# Reading a minibinder's interface with a DUF1330 protein

The starting design is a helical minibinder of 86 residues, set against a DUF1330 domain-containing protein from Eurotiomycetes.

Target sequence: MLVDNNTLLSKIPNSLPPDTPVIMLNLLQWNEKATYTQDYALPPCSGREAYMHRYIPAFSAIASKVGGFTVLYMGVPVSMLVGPEEDNNKWDIAALVKYPNIETFRRIVGSEEYATAALQHRDAALKDWRLFVTTESEP

Starting binder: QSLFDLLDEHGDDESFAFSLVQQFLEDSKGSKEAKEESRKRIKETAKANDPDYAQFLAGALLAYAQINGGEEDVEDAKELIKEILQ

Predicted starting complex, target first:
């Protein structure tokens, strides 16, 4: 993980209109094995499994209480045709996730429930992560 | 195809998993028969689906117990997780 959760929270923009939907652009790279720092009474697993089977259900449960989210797209990167050489074949998942507004995202990842039930799985699952806040552009 | 296809195509299946887990937490406060029946439904669901879904259901059990339940619910969830993953 490139940043801790407090650093992530501090970087969330304050200038977006409160009712504007946001789309988070994600690039995720899994740890080969999930790197848990404590015993959570679950079997060892891959980083992908920790993310998909443990983080996502926790994230979804928390998100449902405050506005939810929609996965618009999730794909397996094949080739980076233009970009840094170190990024070629680095990324395991690309995803676009829509939230009703930036505050919904902030309330999810800033909640005590997230810190207790979700964050440990994210940190165990991910070797690297890119997260871009975007808003839709009209053609 | 991709992980997106699994999550998107099983969106109703995820909602079902969450409702099943929520019912388990509610039933754990009820009679011994209600609790046993909800555990049975979860085990049957895990057995009837692919291993990835069983793993997702286990994750949902733990998450919902931690978020919406108490210490007893977390321990009950851990016991059930052992049964559905073994």
């Amino acid at each position: 993980m490139l940043v801790d959760n407090n650093t992530l929270l501090s970087k969330i923009p304050n200038s977006l209109p409160p009712d504007t939907p946001v789309i988070m652009l994600n690039l995720l790279q899994w740890n080969e094995k999930a790197t848990y720092t404590q015993d959570y009474a679950l079997p060892p697993c891959s980083g992908r499994e920790a993310y998909m089977h443990r983080y996502i259900p926790a994230f979804s449960a928390i998100a449902s209480k405050v506005g939810g989210f929609t996965v618009l797209y999730m794909g397996v990167p094949v080739s980076m045709l233009v970009g840094p050489e170190e990024d070629n074949n680095k990324w395991d998942i690309a995803a676009l996730v829509k939230y009703p507004n930036i505050e919904t995202f902030r309330r999810i990842v800033g909640s005590e429930e997230y810190a207790t039930a979700a964050l440990q799985h994210r940190d165990a699952a991910l070797k690297d992560w890119r997260l871009f806040v975007t808003t839709e552009s009209e053609p | 195809q991709s992980l997106f296809d699994l999550l998107d195509e099983h969106g109703d299946d995820e909602s079902f998993a969450f409702s099943l887990v929520q019912q388990f937490l509610e039933d754990s406060k009820g009679s011994k028969e209600a609790k046993e029946e909800s555990r049975k439904r979860i085990k049957e669901t895990a057995k009837a689906n692919d291993p990835d879904y069983a793993q997702f259901l286990a994750g949902a059990l733990l998450a919902y117990a931690q978020i919406n339940g108490g210490e007893e619910d977390v321990e009950d969830a851990k016991e059930l997780i052992k049964e559905i993953l073994q």

The binder's helix 3 lies along the target helix bearing H53, P57 and A61, and reaches target E113 and A117. Helix 1 rests on target M52, P57, S60 and the strand residue M74, while helix 4 meets the target loop from A41 to P43.

All structures and binding effects here are computed predictions, however plausible, and none has been measured. Mutations are always in the binder, and each mutant is built on the best design so far and compared with it.

## The central helix and the loop beside it

Problem 1. Suppose the binder gains D52E, F56M and L62I. Is that an upgrade?

Solution. No, a predicted downgrade. E52 adds a salt bridge to target R48 and a hydrogen bond to H53, but M56 gives up the phenylalanine's packing on target P57, and I62 only grazes L42. The binder shifts, and the lost packing may outweigh the new bonds.

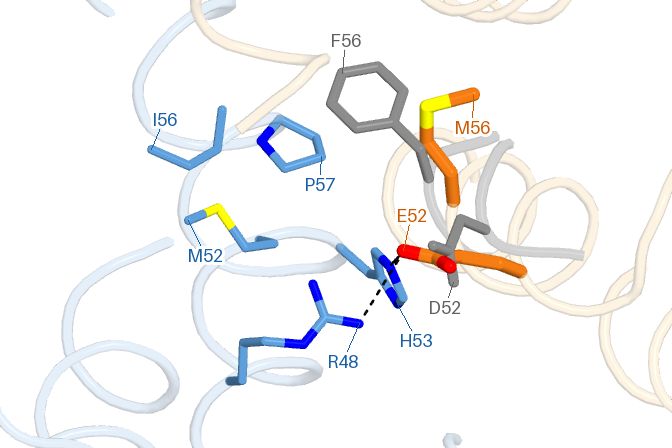
D52E and F56M near target R48, H53 and P57, with old side chains gray, new ones orange and target residues blue. Throughout, dashed lines are the polar contacts of just the one model drawn; the description keeps to bonds found in a majority of the models.

Problem 2. Would an A60K mutant be preferred for engaging the target?

Solution. No, the starting design is predicted to bind far better. A60 just brushes target P57, and with lysine no reliable pose emerges. A long, charged side chain probably cannot fit there.

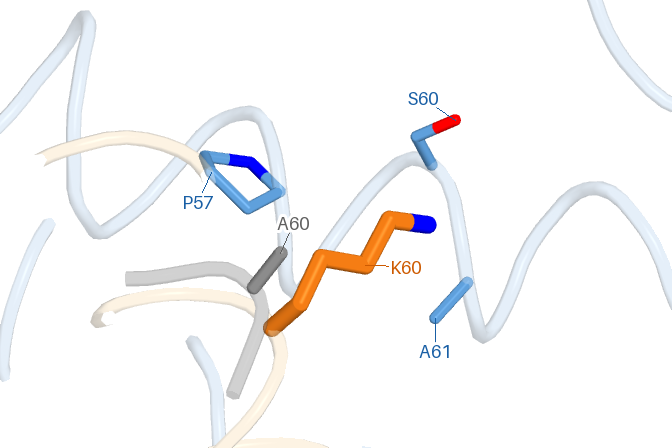
A60K beside target P57, S60 and A61.

Problem 3. Were the binder to carry I81Y, how would it fare?

Solution. Better, by prediction, so I81Y is kept. Isoleucine packs on target L42. Tyrosine keeps that contact, reaches P43 and R54, and hydrogen-bonds to R54. A ring tipped with a hydroxyl plausibly suits this partly greasy, partly polar patch.

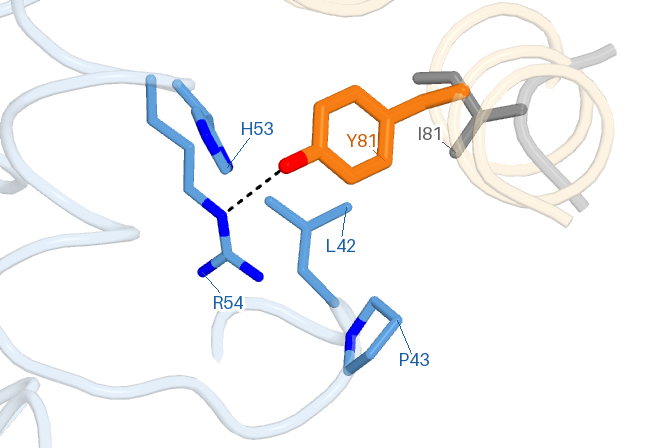
I81Y with target L42, P43 and R54.

Problem 4. What would you expect from E14L, D52E and L62I together?

Solution. Expect stronger binding, and all three carry forward. D52 has no stable contact at this stage, whereas the longer E52 pairs with target R48 and hydrogen-bonds to H53. I62 stays against target L42, and L14 forfeits a hydrogen bond to target S60. No mutation is isolated, but two are shared with the first mutant, which casts suspicion on F56M there, although the background also differs.

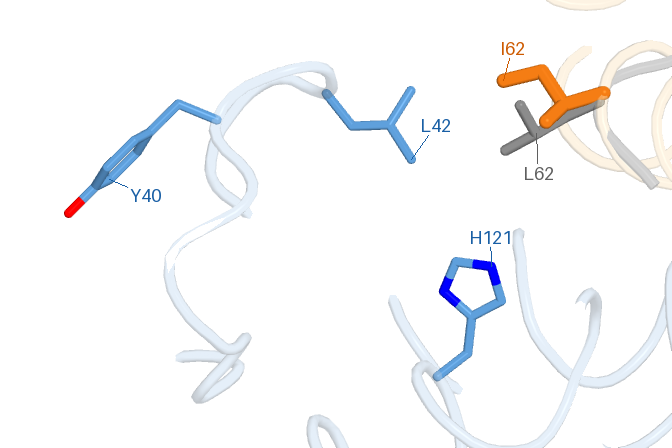
L62I among target Y40, L42 and H121.

Problem 5. Suppose Q66M and K78R are swapped in. Is that an upgrade?

Solution. No, a computed downgrade. M66 sits on target A117 as glutamine does. R78 trades packing on target L42 for packing on A41 and a hydrogen bond to the Y40 backbone. Binder L7 also leaves target V71, so the cost may lie partly away from the mutations.

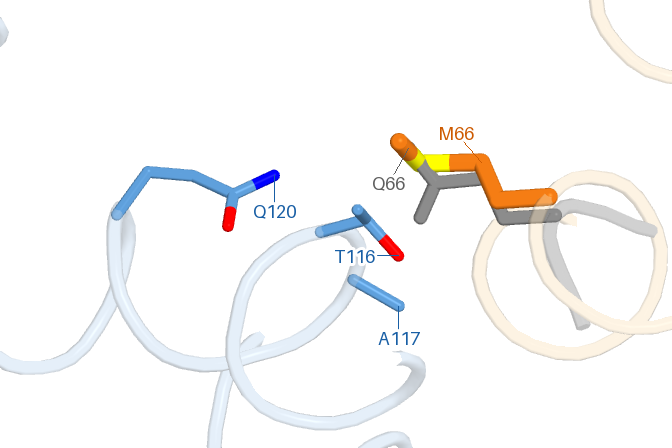
Q66M near target T116, A117 and Q120.

Problem 6. Would a mutant with L3R, A48K and Y81A be preferred?

Solution. Yes, it is predicted to bind better and becomes the best design so far. R3 loses the leucine's packing on target M52, position 48 stays clear of the target, and A81 drops the tyrosine's contacts apart from a light touch on target L42. Elsewhere, binder L6, F56 and A60 settle onto target I56, H53 and P57, respectively. The mutated residues' contacts do not explain the gain, but the tyrosine appears dispensable here.

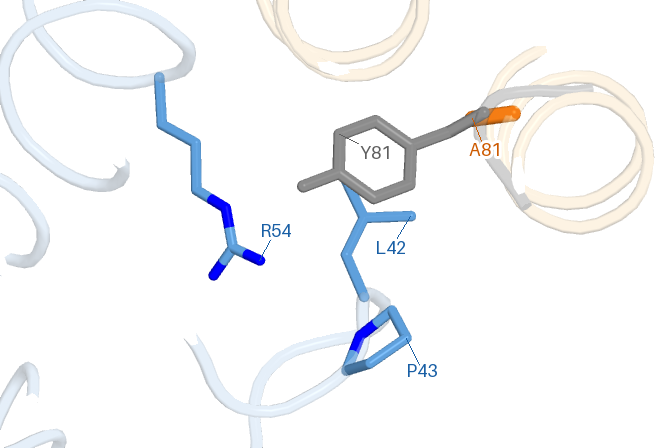
Y81A beside target L42, P43 and R54.

## The strand edge and the face of the target helix

Problem 7. Were the binder to carry L7A, A60Q and I67M, how would it fare?

Solution. Far worse in the prediction, with no dependable pose. Beforehand, L7 packs on target M52, I56, V71 and M74, A60 on P57, and I67 among A58, A61, I62, K65, E113 and A117. Shrinking the first, enlarging the second or reshaping the third could each spoil a close fit.

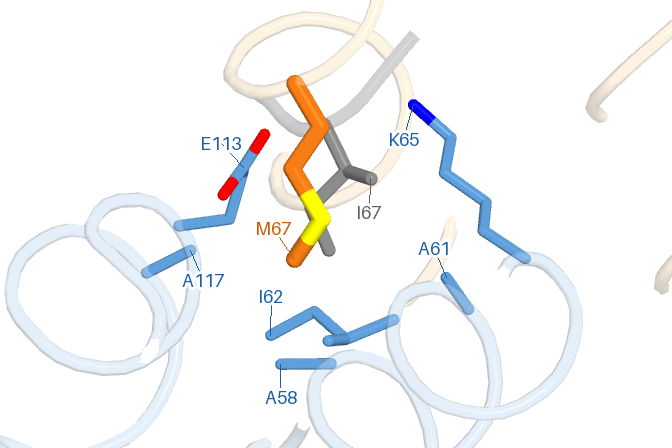
I67M, overlaid on the earlier design's pose, among target A61, I62, K65 and E113.

Problem 8. What would you expect from R3W, L7M and I67W?

Solution. Expect much weaker binding, again without a credible pose. R3 has no stable contact to lose, but L7 and I67 are both well packed. Tryptophan may be too large for the isoleucine's niche, though it is not tested alone there.

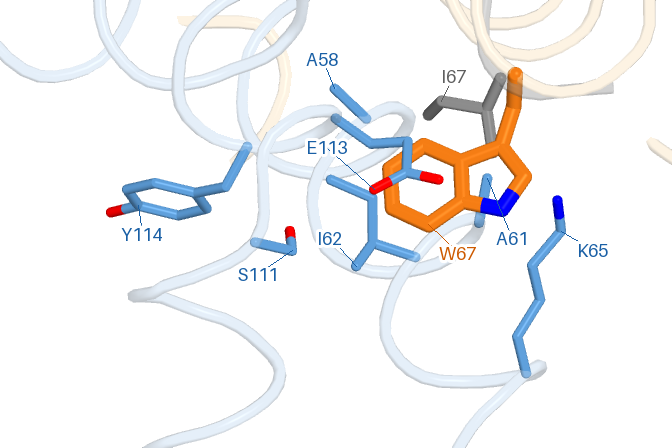
I67W, overlaid on the earlier design's pose, near target I62, K65, E113 and Y114.

Problem 9. Suppose H10F and G11K are introduced. Is that an upgrade?

Solution. Yes, a predicted upgrade, and both are kept. Neither original residue holds a contact. Now F10 packs on target M52 and I56, and K11 hydrogen-bonds to the backbone of target V71. Covering a hydrophobic patch and engaging the strand could both contribute.

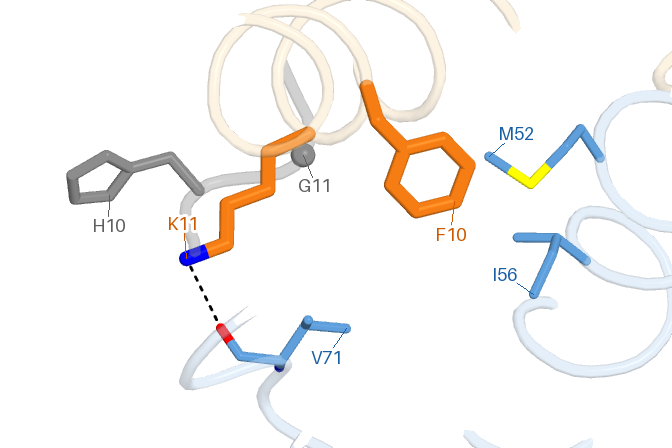
H10F and G11K by target M52, I56 and V71, with the old binder overlaid on the new pose.

Problem 10. Would a G59K mutant be preferred?

Solution. No, the best design so far is modelled as binding far better. G59 lies close to target L42, H53 and R54, while K59 merely grazes H53 and P57. The binder shifts, and despite some new contacts, L7, F10 and L14 lose their hold on target V71, I56 and P57, respectively. Glycine probably permits a close approach that lysine blocks.

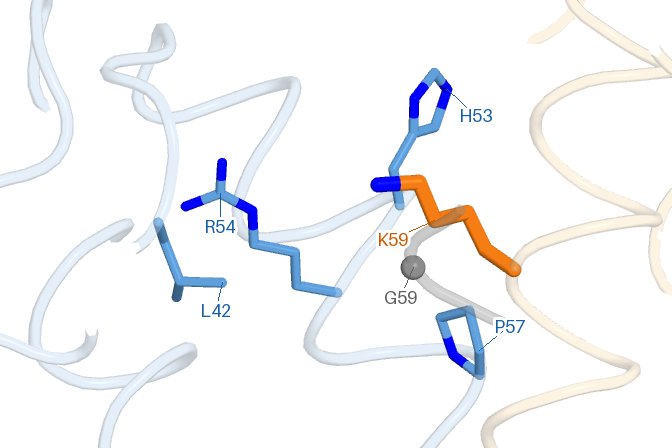
G59K facing target L42, H53, R54 and P57.

Problem 11. Were the binder to carry L6M, F18M and E52P, how would it fare?

Solution. Worse, by prediction. Position 6 has no lasting contact either way. M18 keeps the phenylalanine's packing on target P57 and A61 but loses S60. P52 forfeits the salt bridge to target R48 and the hydrogen bond to H53, a plausible cost, and proline can also disturb a helix.

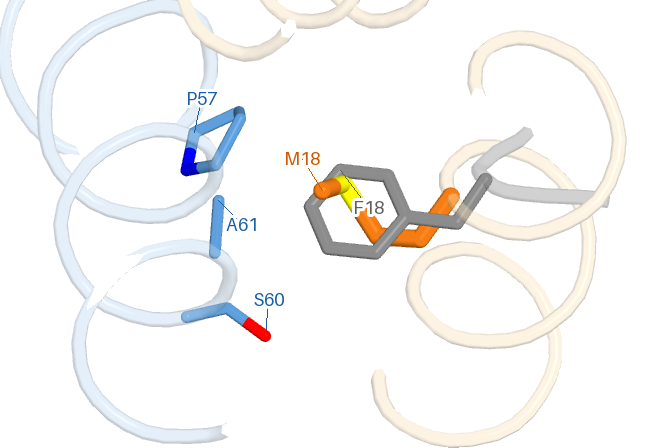
F18M against target P57, S60 and A61.

Problem 12. What would you expect from F18L, F56G and Q66H?

Solution. Expect much weaker binding, as no trustworthy pose is found. F18 and F56 both pack on target P57, and Q66 rests on A117. Removing both rings probably strips much of the proline's cover, and glycine may loosen helix 3.

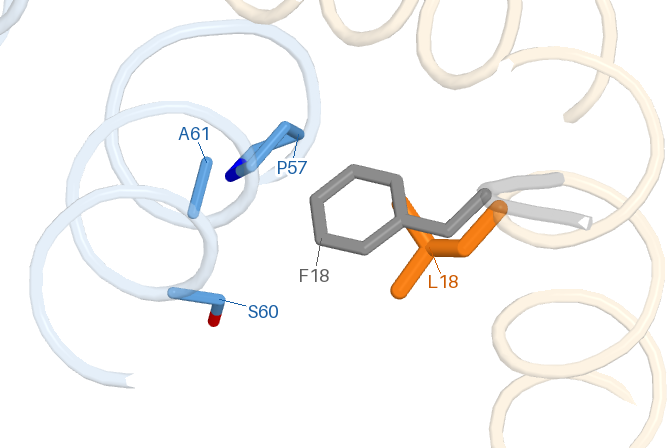
F18L, overlaid on the earlier design's pose, by target P57, S60 and A61.

Problem 13. Suppose F18S, E52K and A63Y are swapped in. Is that an upgrade?

Solution. No, a large predicted downgrade, leaving the pose unresolved. Serine removes the ring over target P57, lysine puts a positive charge where glutamate pairs with target R48, and tyrosine adds bulk where alanine nestles against target P57 and A58. Any of these could be responsible.

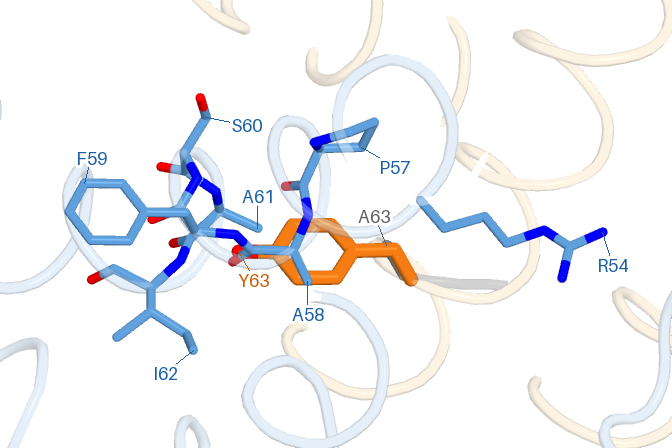
A63Y, overlaid on the earlier design's pose, near target R54, P57 and A58.

## Around the rim and back to the center

Problem 14. Would a mutant with R3Q, L7M and E52D be preferred?

Solution. No, the best design so far has the better predicted binding. Q3 only skims the target, and M7 stays on the strand but exchanges target M74 for L72. D52 keeps the salt bridge and hydrogen bond, yet stops packing on target H53 and sits near E49. Repulsion between those two acids may contribute.

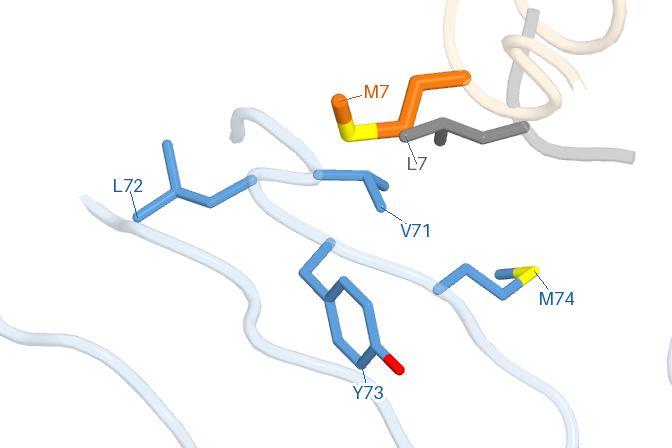
L7M along target V71, L72, Y73 and M74.

Problem 15. Were the binder to carry E52V, I62Y and Q66A, how would it fare?

Solution. Far worse by computation, with no convincing pose. Valine cannot reproduce the glutamate's bonds to target R48 and H53. Tyrosine may crowd target L42, where I62 packs, and alanine may fall short of target A117. Their shares cannot be separated.

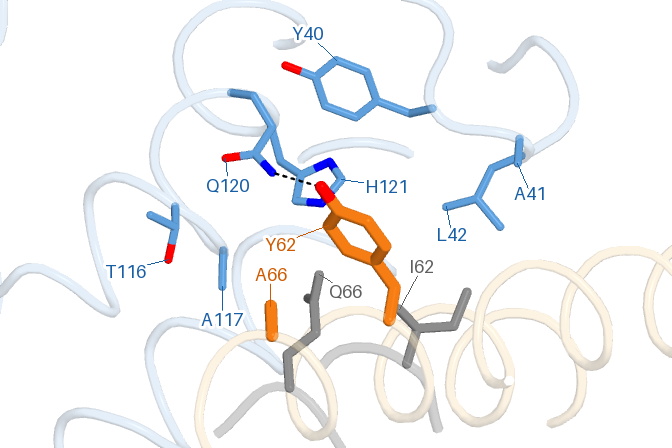
I62Y and Q66A near target Y40, L42, A117 and H121.

Problem 16. What would you expect from K78W?

Solution. Expect roughly unchanged binding, so it is not kept. Lysine packs on target A41, and tryptophan spreads across Y40, A41 and L42. However, binder A60 leaves target P57 and binder K82 leaves A41, perhaps cancelling the gain.

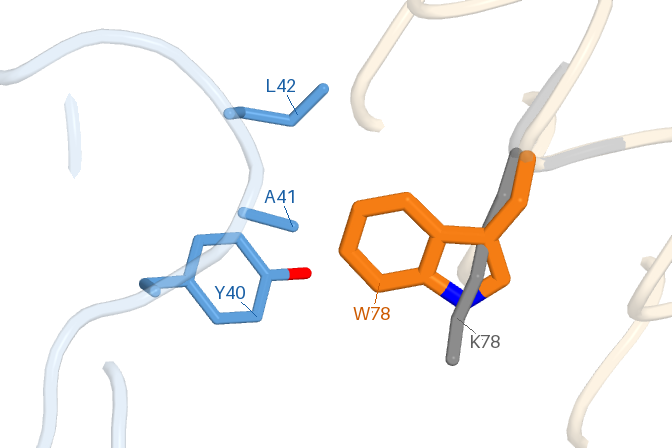
K78W over target Y40, A41 and L42.

Problem 17. Suppose R3W is introduced alone. Is that an upgrade?

Solution. No, a predicted downgrade. Arginine has no stable contact, whereas tryptophan packs on target R48, M74, V76 and I93. These contacts do not explain the loss, a reminder that touching more of the target need not help.

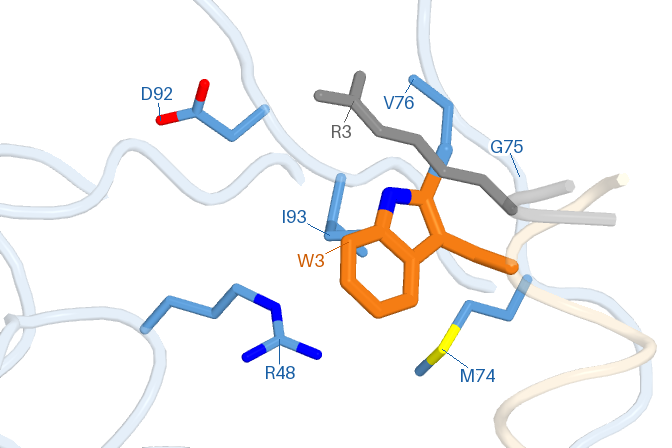
R3W among target R48, M74, V76 and I93.

Problem 18. Would a mutant with F18I, A58G and A63R be preferred?

Solution. No, the best design so far is predicted to bind far better. I18 loses the ring's packing and only brushes target S60, while G58 gives up a faint touch on target L42. R63 still packs on target P57 and A58 but brings its charge near R54. The binder shifts and K11 loses its hydrogen bond, plausibly through combined crowding, repulsion and lost packing.

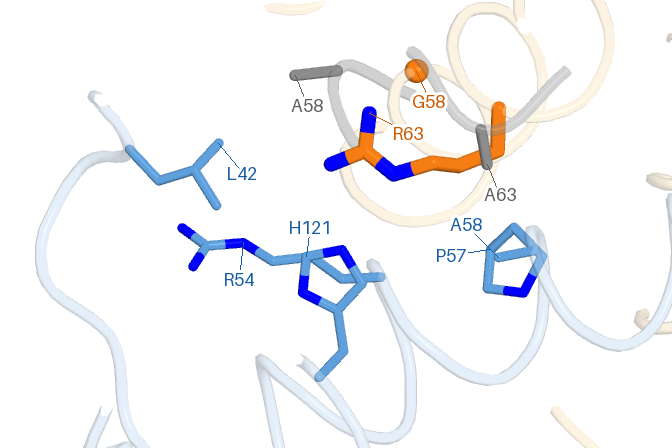
A63R and A58G near target L42, R54, P57 and A58.

## What this target wants

The best design overall comes from Problem 9 and carries L3R, H10F, G11K, E14L, A48K, D52E, L62I and I81A. It is predicted to bind far better than the start, with a confidently modelled interface.

Final binder: QSRFDLLDEFKDDLSFAFSLVQQFLEDSKGSKEAKEESRKRIKETAKKNDPEYAQFLAGALIAYAQINGGEEDVEDAKELAKEILQ

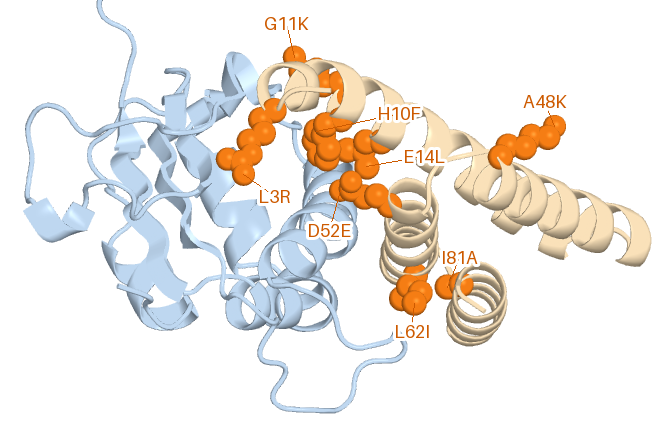
The final complex, with the target pale blue, the binder pale orange and side chains that differ from the start as orange spheres.

The predictions favor hydrophobic cover around target P57, supplied by binder L14, F18 and F56, with small residues at binder positions 59, 60 and 63 where the helices approach closely. Along helix 1, they favor L7 on the target strand, F10 over target M52 and I56, and K11 bonding to the V71 backbone. Helix 3 does best with E52 facing target R48 and H53, and branched I67 against target A61, I62, K65 and E113. Binder I62 and L85 cover target L42. Many of these preferences rest on combined mutations and remain inferences.

The predictions most clearly disfavor lysine at binder positions 59 and 60. They also argue against bulk at 63 or 67, removing the rings at 18 and 56, and losing the glutamate at 52. At the rim, tryptophan adds contacts at 3 and 78 without improving predicted binding.